The target was a DUF6907 domain-containing protein: MDDQRPTWLQESCPAWCTREHEEDDHPADRYHASEATFLPAIAATADTVPAASSADAVELIIHIRRQLDDPTDWVTVEPAQTRLPRLTLTRESAARLVRALAEQLDRDA

The starting design was an 82-residue minibinder: SVEQEFQFFILAAYFFVKRYKKNRRLNIEELKNLKDLIREAKLLELIASRNKRKYKNFYKEIKEAKKELREVRDDYERRKRQ

Modelled complex:
Amino acid sequence: MDDQRPTWLQESCPAWCTREHEEDDHPADRYHASEATFLPAIAATADTVPAASSADAVELIIHIRRQLDDPTDWVTVEPAQTRLPRLTLTRESAARLVRALAEQLDRDA
Amino acid sequence: SVEQEFQFFILAAYFFVKRYKKNRRLNIEELKNLKDLIREAKLLELIASRNKRKYKNFYKEIKEAKKELREVRDDYERRKRQ
């Protein structure tokens, strides 16, 4: 039995949206987002052939976003460090990436 | 620590906004810093949201700082057009 939704929010939230929407949200913050997954990982610190001596523990932050009035879902994989690059793909491209990764990993089986 | 990173960011954002309000100008370096602060605010908001109970006050302060930084950018862009 929630109070009135923000006046700028004219659409239903996707089922996965956990972002709180407030009347005074800045226009750039007016979007839907999932609860983030925090994935521990071991990543190479260099852009060359990876080695154990150049590896670090990082945390990857994964979530889905959708802009208002736009049916496109975007999946973001973002390291929890501001200087590292992030990857943002459409939901469809992210699905293809999952499949491609699975195929590569199966080659050792 | 994560809490120290939250505190440093909140202070940096506060002083950036305060400085901007004195003269309403941003040079090239300050524009880059503004963009970096907004990017950092978005990342820290996500990190703080990992445990909203533990980081409740930080989460709220980071969100408010992000809003103020975006308003600085909006104000700067509006003034630049005049």

The site combined a patch of target strands, carrying Phe38, Glu59, Ile61, His63 and Glu78, with a largely acidic stretch from Glu20 to Asp29. Binder helix 2 lay across the strands and a neighbouring loop, using Leu43, Leu46 and Arg50. Binder helix 3 faced the acidic stretch with Lys66, Lys67 and Arg70. All structures and binding outcomes here came from computation, not experiment. Each design was compared with its parent, the best design up to that point.

The first design, Glu40Leu + Lys67Gln, was predicted to bind more weakly than the start. Binder Glu40 had rested against target Thr82, and binder Lys67 had formed a salt bridge with target Asp24. Glutamine cannot supply that charge, but the design had no reliable pose, and neither substitution was tested alone.

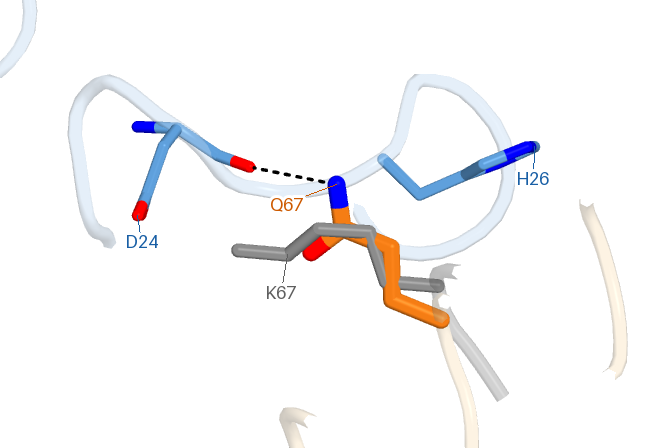
Lys67Gln beside target Asp24 and His26, with the old side chain gray, the new one orange and target residues blue. Each close-up shows one of several predicted models, with close polar atoms joined by dashes; only those that persist from model to model count as bonds in the text.

Asp74Arg was inferior by the score. In helix 3, the binder's aspartate had hydrogen-bonded to target His26. A long, positive arginine probably could not replace this short acceptor, although the modelled complex was too uncertain to show where it went.

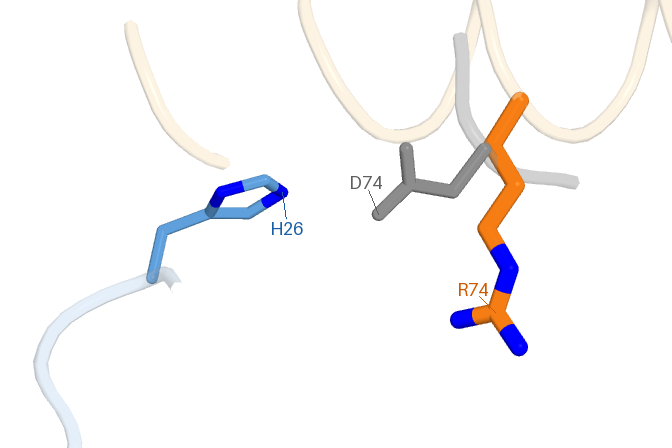
Asp74Arg beside target His26.

With Arg25Lys + Lys66Arg, predicted binding was weaker. Binder Arg25 sat in a loop without a lasting target contact, while binder Lys66 paired with target Asp29 near target Arg19. Both substitutions preserved charge, and no dependable pose emerged, so the contacts left the loss unexplained.

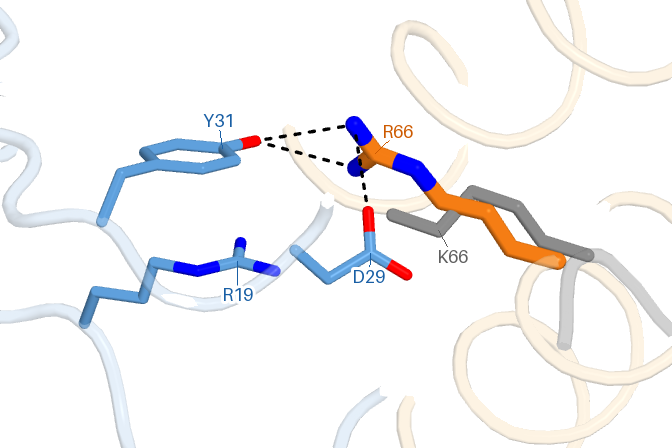
Lys66Arg with target Arg19, Asp29 and Tyr31.

Lys42Asp was predicted to bind more tightly and became the parent. The helix 2 lysine had placed a positive charge near target Arg86. Aspartate removed that repulsion, though it lay near another like charge, target Asp29. Binder Arg39 also gained a salt bridge to target Glu78 and packing against target Thr82 and Arg86. Relieving the crowd of positive charges plausibly let this end of the helix settle.

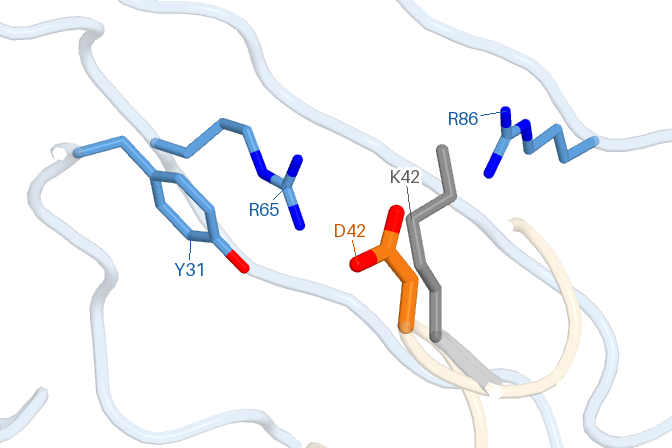
Lys42Asp with target Tyr31, Arg65 and Arg86.

Lys63Arg + Glu71Leu was far superior by the score, and both helix 3 substitutions were carried forward. Binder Arg63 remained near target Arg19, as the lysine had, but added a salt bridge to target Asp25 and a hydrogen bond to the backbone of target Glu20. Arginine's broad guanidinium group is well suited to holding two partners at once. Binder Leu71 packed against target His26, which the glutamate had only grazed. Binder Lys67 lost a backbone hydrogen bond to target Asp24, apparently an affordable cost.

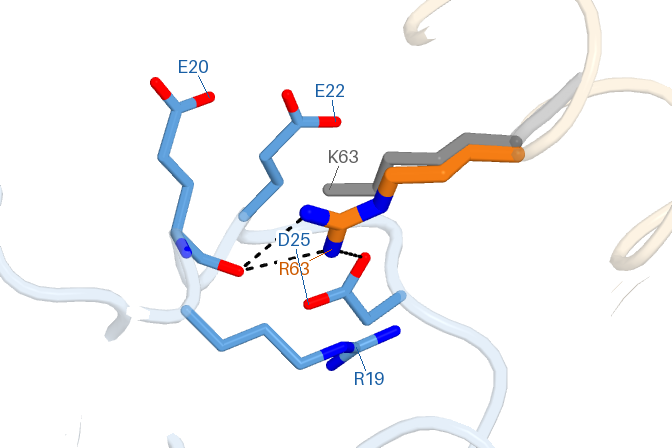
Lys63Arg among target Arg19, Glu20, Glu22 and Asp25.

Leu46Ala was predicted to bind more weakly than this new parent. Binder Leu46 had covered target Ile61 and His63, whereas alanine scarcely reached them. The parent's salt bridge between binder Asp42 and target Arg65 also disappeared. The strand surface seemed to need more nonpolar bulk than a methyl group provides.

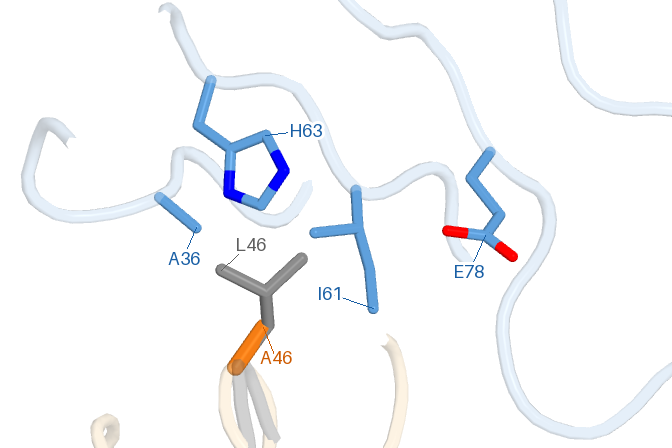
Leu46Ala with target Ala36, Ile61, His63 and Glu78.

Arg50Ile + Tyr59Gln + Arg70Phe proved far inferior by the score and could not be placed reliably. Binder Arg50 had packed against target Phe38 and paired with Glu59, while binder Arg70 had lain along target His26, Ala28 and Asp29, pairing with the last. Binder Tyr59 had made only glancing contact. Hydrophobic replacements can imitate an arginine's packing but not its salt bridge, a likely source of the loss.

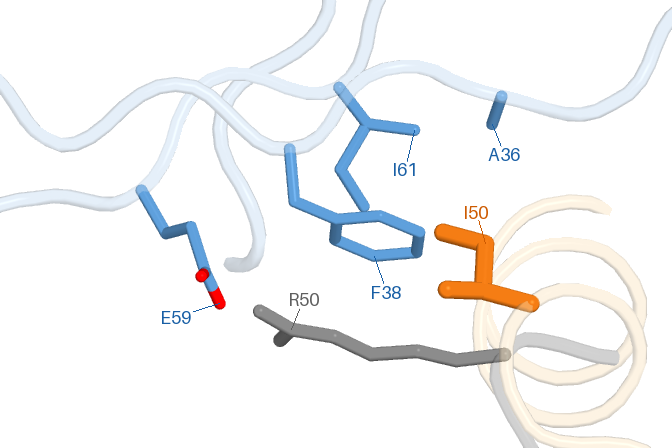
Arg50Ile, laid onto the parent's pose, with target Phe38, Glu59 and Ile61.

For Leu46Asn + Arg63His + Asp74Leu, the prediction was much weaker binding. No trustworthy pose was found, so only the old contacts offered clues. Polar asparagine replaced the leucine over target Ile61, a shorter, mostly neutral histidine replaced the partner of target Asp25, and a leucine side chain could not hydrogen-bond to target His26. Any of these could have contributed.

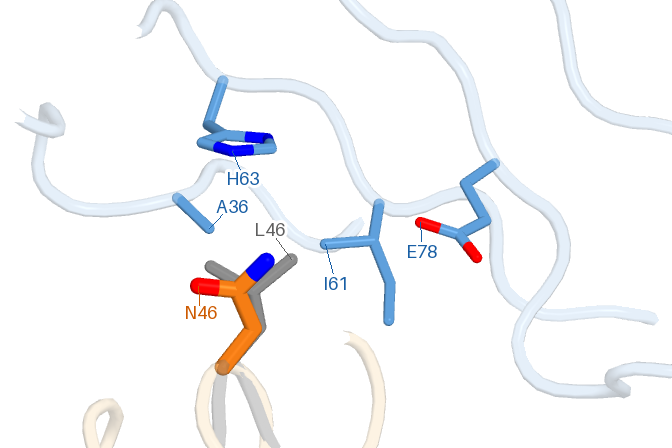
Leu46Asn, laid onto the parent's pose, with target Ile61, His63 and Glu78.

Lys52Glu was inferior by the score. From a binder loop, the lysine had donated a hydrogen bond to the backbone of target Thr18. Glutamate lost that bond and brought negative charge close to target Glu20, suggesting that this edge of the site preferred a positive donor.

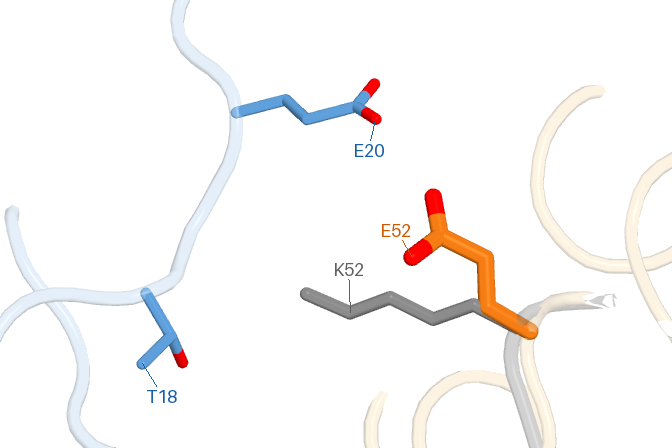
Lys52Glu beside target Thr18 and Glu20.

Asp42Pro + Leu43Phe was predicted to bind far more weakly, with no convincing pose. Binder Asp42 had paired with target Arg65, and binder Leu43 had fitted against target Glu78 and Ala80. Proline lacks the backbone NH that a helix uses and may have distorted helix 2. Phenylalanine may also have been too bulky, but the two effects could not be separated.

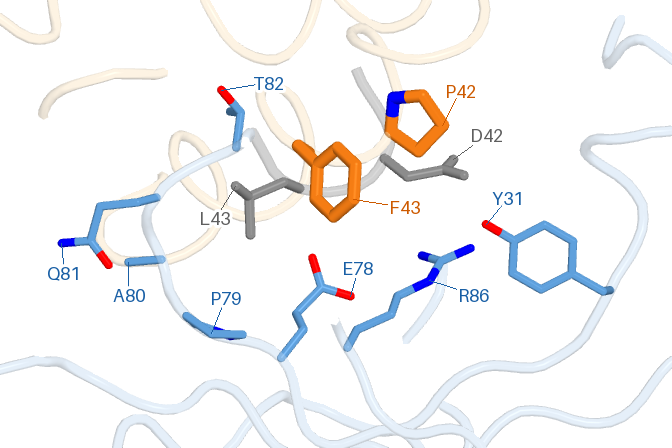
Asp42Pro + Leu43Phe with target Tyr31, Glu78 to Thr82, and Arg86.

By the score, Asp42Lys + Arg50Lys + Arg70Leu was far inferior. Binder Lys50 preserved the contacts with target Phe38 and Glu59. Binder Lys42, however, found no stable partner in place of target Arg65, and binder Leu70 kept only target His26, giving up Ala28 and the salt bridge to Asp29. Binder Arg39, Ile47 and Lys66 lost contacts too. Positions 42 and 70 were thus the likelier causes.

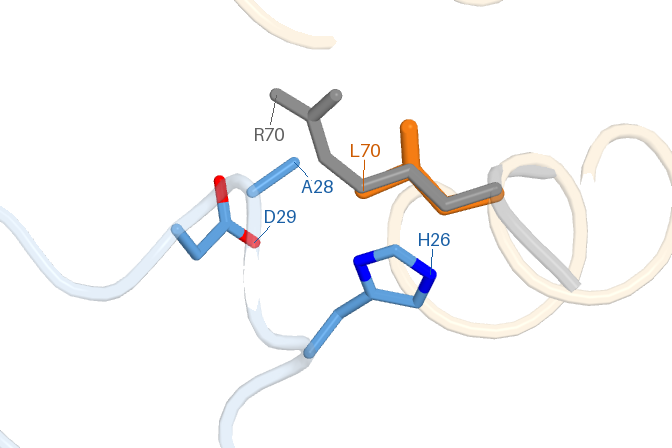
Arg70Leu with target His26, Ala28 and Asp29.

Ile47Tyr left predicted binding about the same, and the parent was retained. In helix 2, the isoleucine had packed against target Ile61. Tyrosine kept that contact, extended to target Phe38 and Glu59, and hydrogen-bonded to the latter. The extra contacts brought no clear benefit, perhaps because the new bond merely replaced bonds to water.

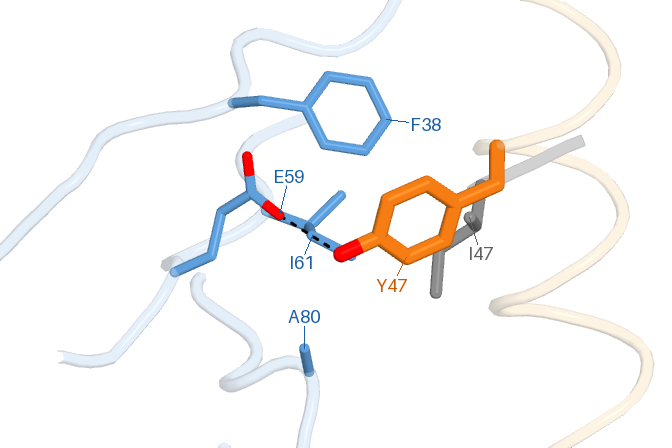
Ile47Tyr with target Phe38, Glu59, Ile61 and Ala80.

Leu11Ala + Ala41Ser + Arg63Lys was predicted to bind much more weakly. Binder Lys63 only brushed target Glu20 and Asp25, where arginine had bonded to both, and the salt bridge from binder Asp42 to target Arg65 was lost. Binder positions 11 and 41 had no persistent target contact before or after, though their substitutions might have loosened the binder's own fold.

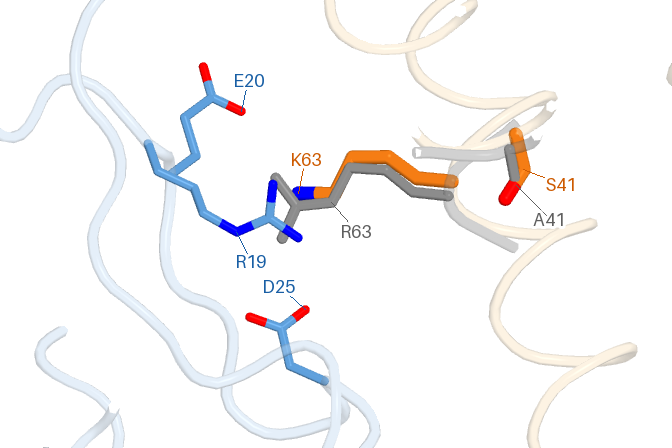
Ala41Ser + Arg63Lys with target Arg19, Glu20 and Asp25.

Asp42Leu + Ile47Lys was roughly level with the parent by the score and was not kept. Binder Leu42 traded the salt bridge to target Arg65 for faint contact with Asp29 and Tyr31. Binder Lys47 left target Ile61 and only skimmed Phe38 and Ala80. Unless the substitutions offset each other, position 47 was tolerant, and the earlier gain at 42 owed more to removing lysine than to adding aspartate.

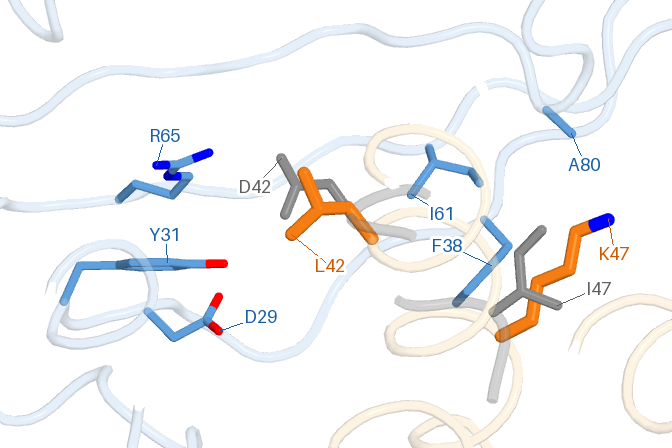
Asp42Leu + Ile47Lys with target Asp29, Tyr31, Phe38, Ile61, Arg65 and Ala80.

Leu43Ile + Lys56Arg + Lys66Arg was predicted to bind more tightly and became the parent. Binder Ile43 packed against target Glu78 and Ala80, as leucine had. Binder Arg56 formed a salt bridge to target Glu20 where lysine had lacked a regular partner, and binder Lys52 and Tyr59 engaged the same glutamate. Binder Arg66 kept the salt bridge to target Asp29 and added packing there, but lost a hydrogen bond to target Tyr31. Meanwhile, binder Ile47 shifted from target Ile61 to Phe38, and binder Asp42 lost its pairing with target Arg65. The cluster around target Glu20 was a plausible source of the gain, though no substitution was isolated.

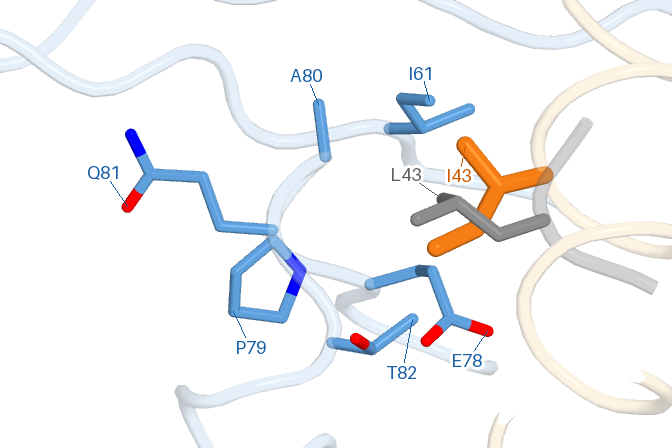
Leu43Ile with target Ile61 and Glu78 to Thr82.

Asp42Gln + Leu46Ala + Arg63Lys came out inferior by the score. Binder Gln42 hydrogen-bonded to target Arg86, which the aspartate had hardly touched. However, binder Ala46 gave up the packing against target Ile61 and His63, and binder Lys63 kept the backbone bond to target Glu20 but lost the salt bridge to Asp25. Binder Arg66 also stopped packing against target Asp29. The result agreed with the earlier cost of Leu46Ala alone.

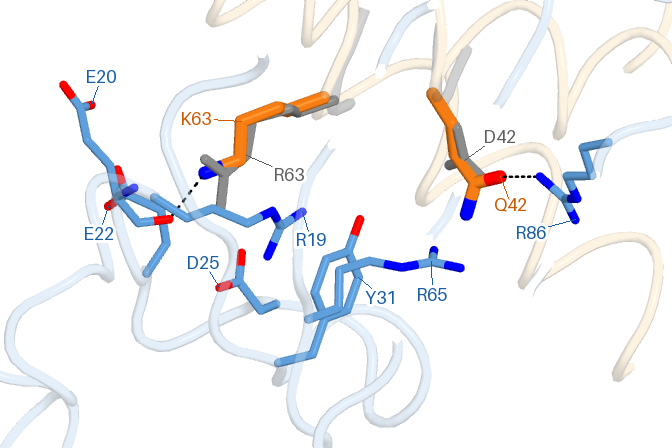
Asp42Gln + Arg63Lys with target Arg19, Glu20, Asp25, Tyr31, Arg65 and Arg86.

The best design overall, far superior to the start by the score and with a confidently modelled interface, carried Lys42Asp + Leu43Ile + Lys56Arg + Lys63Arg + Lys66Arg + Glu71Leu: SVEQEFQFFILAAYFFVKRYKKNRRLNIEELKNLKDLIREADILELIASRNKRKYRNFYKEIREARKELRLVRDDYERRKRQ

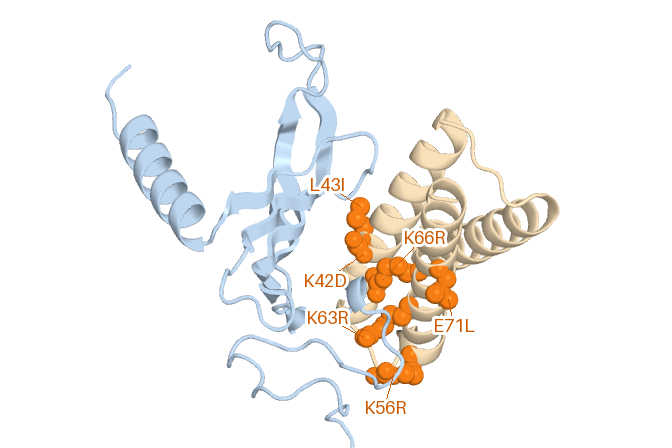
The final complex, with the target pale blue, the binder pale orange and side chains that differ from the start as orange spheres.

Against this target, the predictions favored nonpolar packing over the strands and positive side chains along the acidic stretch. On binder helix 2, that meant leucine or isoleucine at 43, leucine at 46 over target Ile61 and His63, and arginines at 39 and 50 reaching target Glu78 and Phe38, respectively. Binder position 47 appeared permissive, while 42 did best without a positive charge. Along the acidic stretch, the favored binder offered Lys52 and Arg56 to target Glu20, Arg63 to target Asp25, Lys67 to target Asp24, and Arg66 and Arg70 to target Asp29. Binder Leu71 and Asp74 met target His26 with packing and a hydrogen bond.

Single substitutions argued against shrinking binder Leu46, reversing the charge at 52 or 74, and keeping lysine at 42. With less certainty, because they came in combinations, the predictions also disfavored lysine or histidine at binder position 63, hydrophobic replacements for Arg70, and proline or extra bulk at 42 and 43, respectively.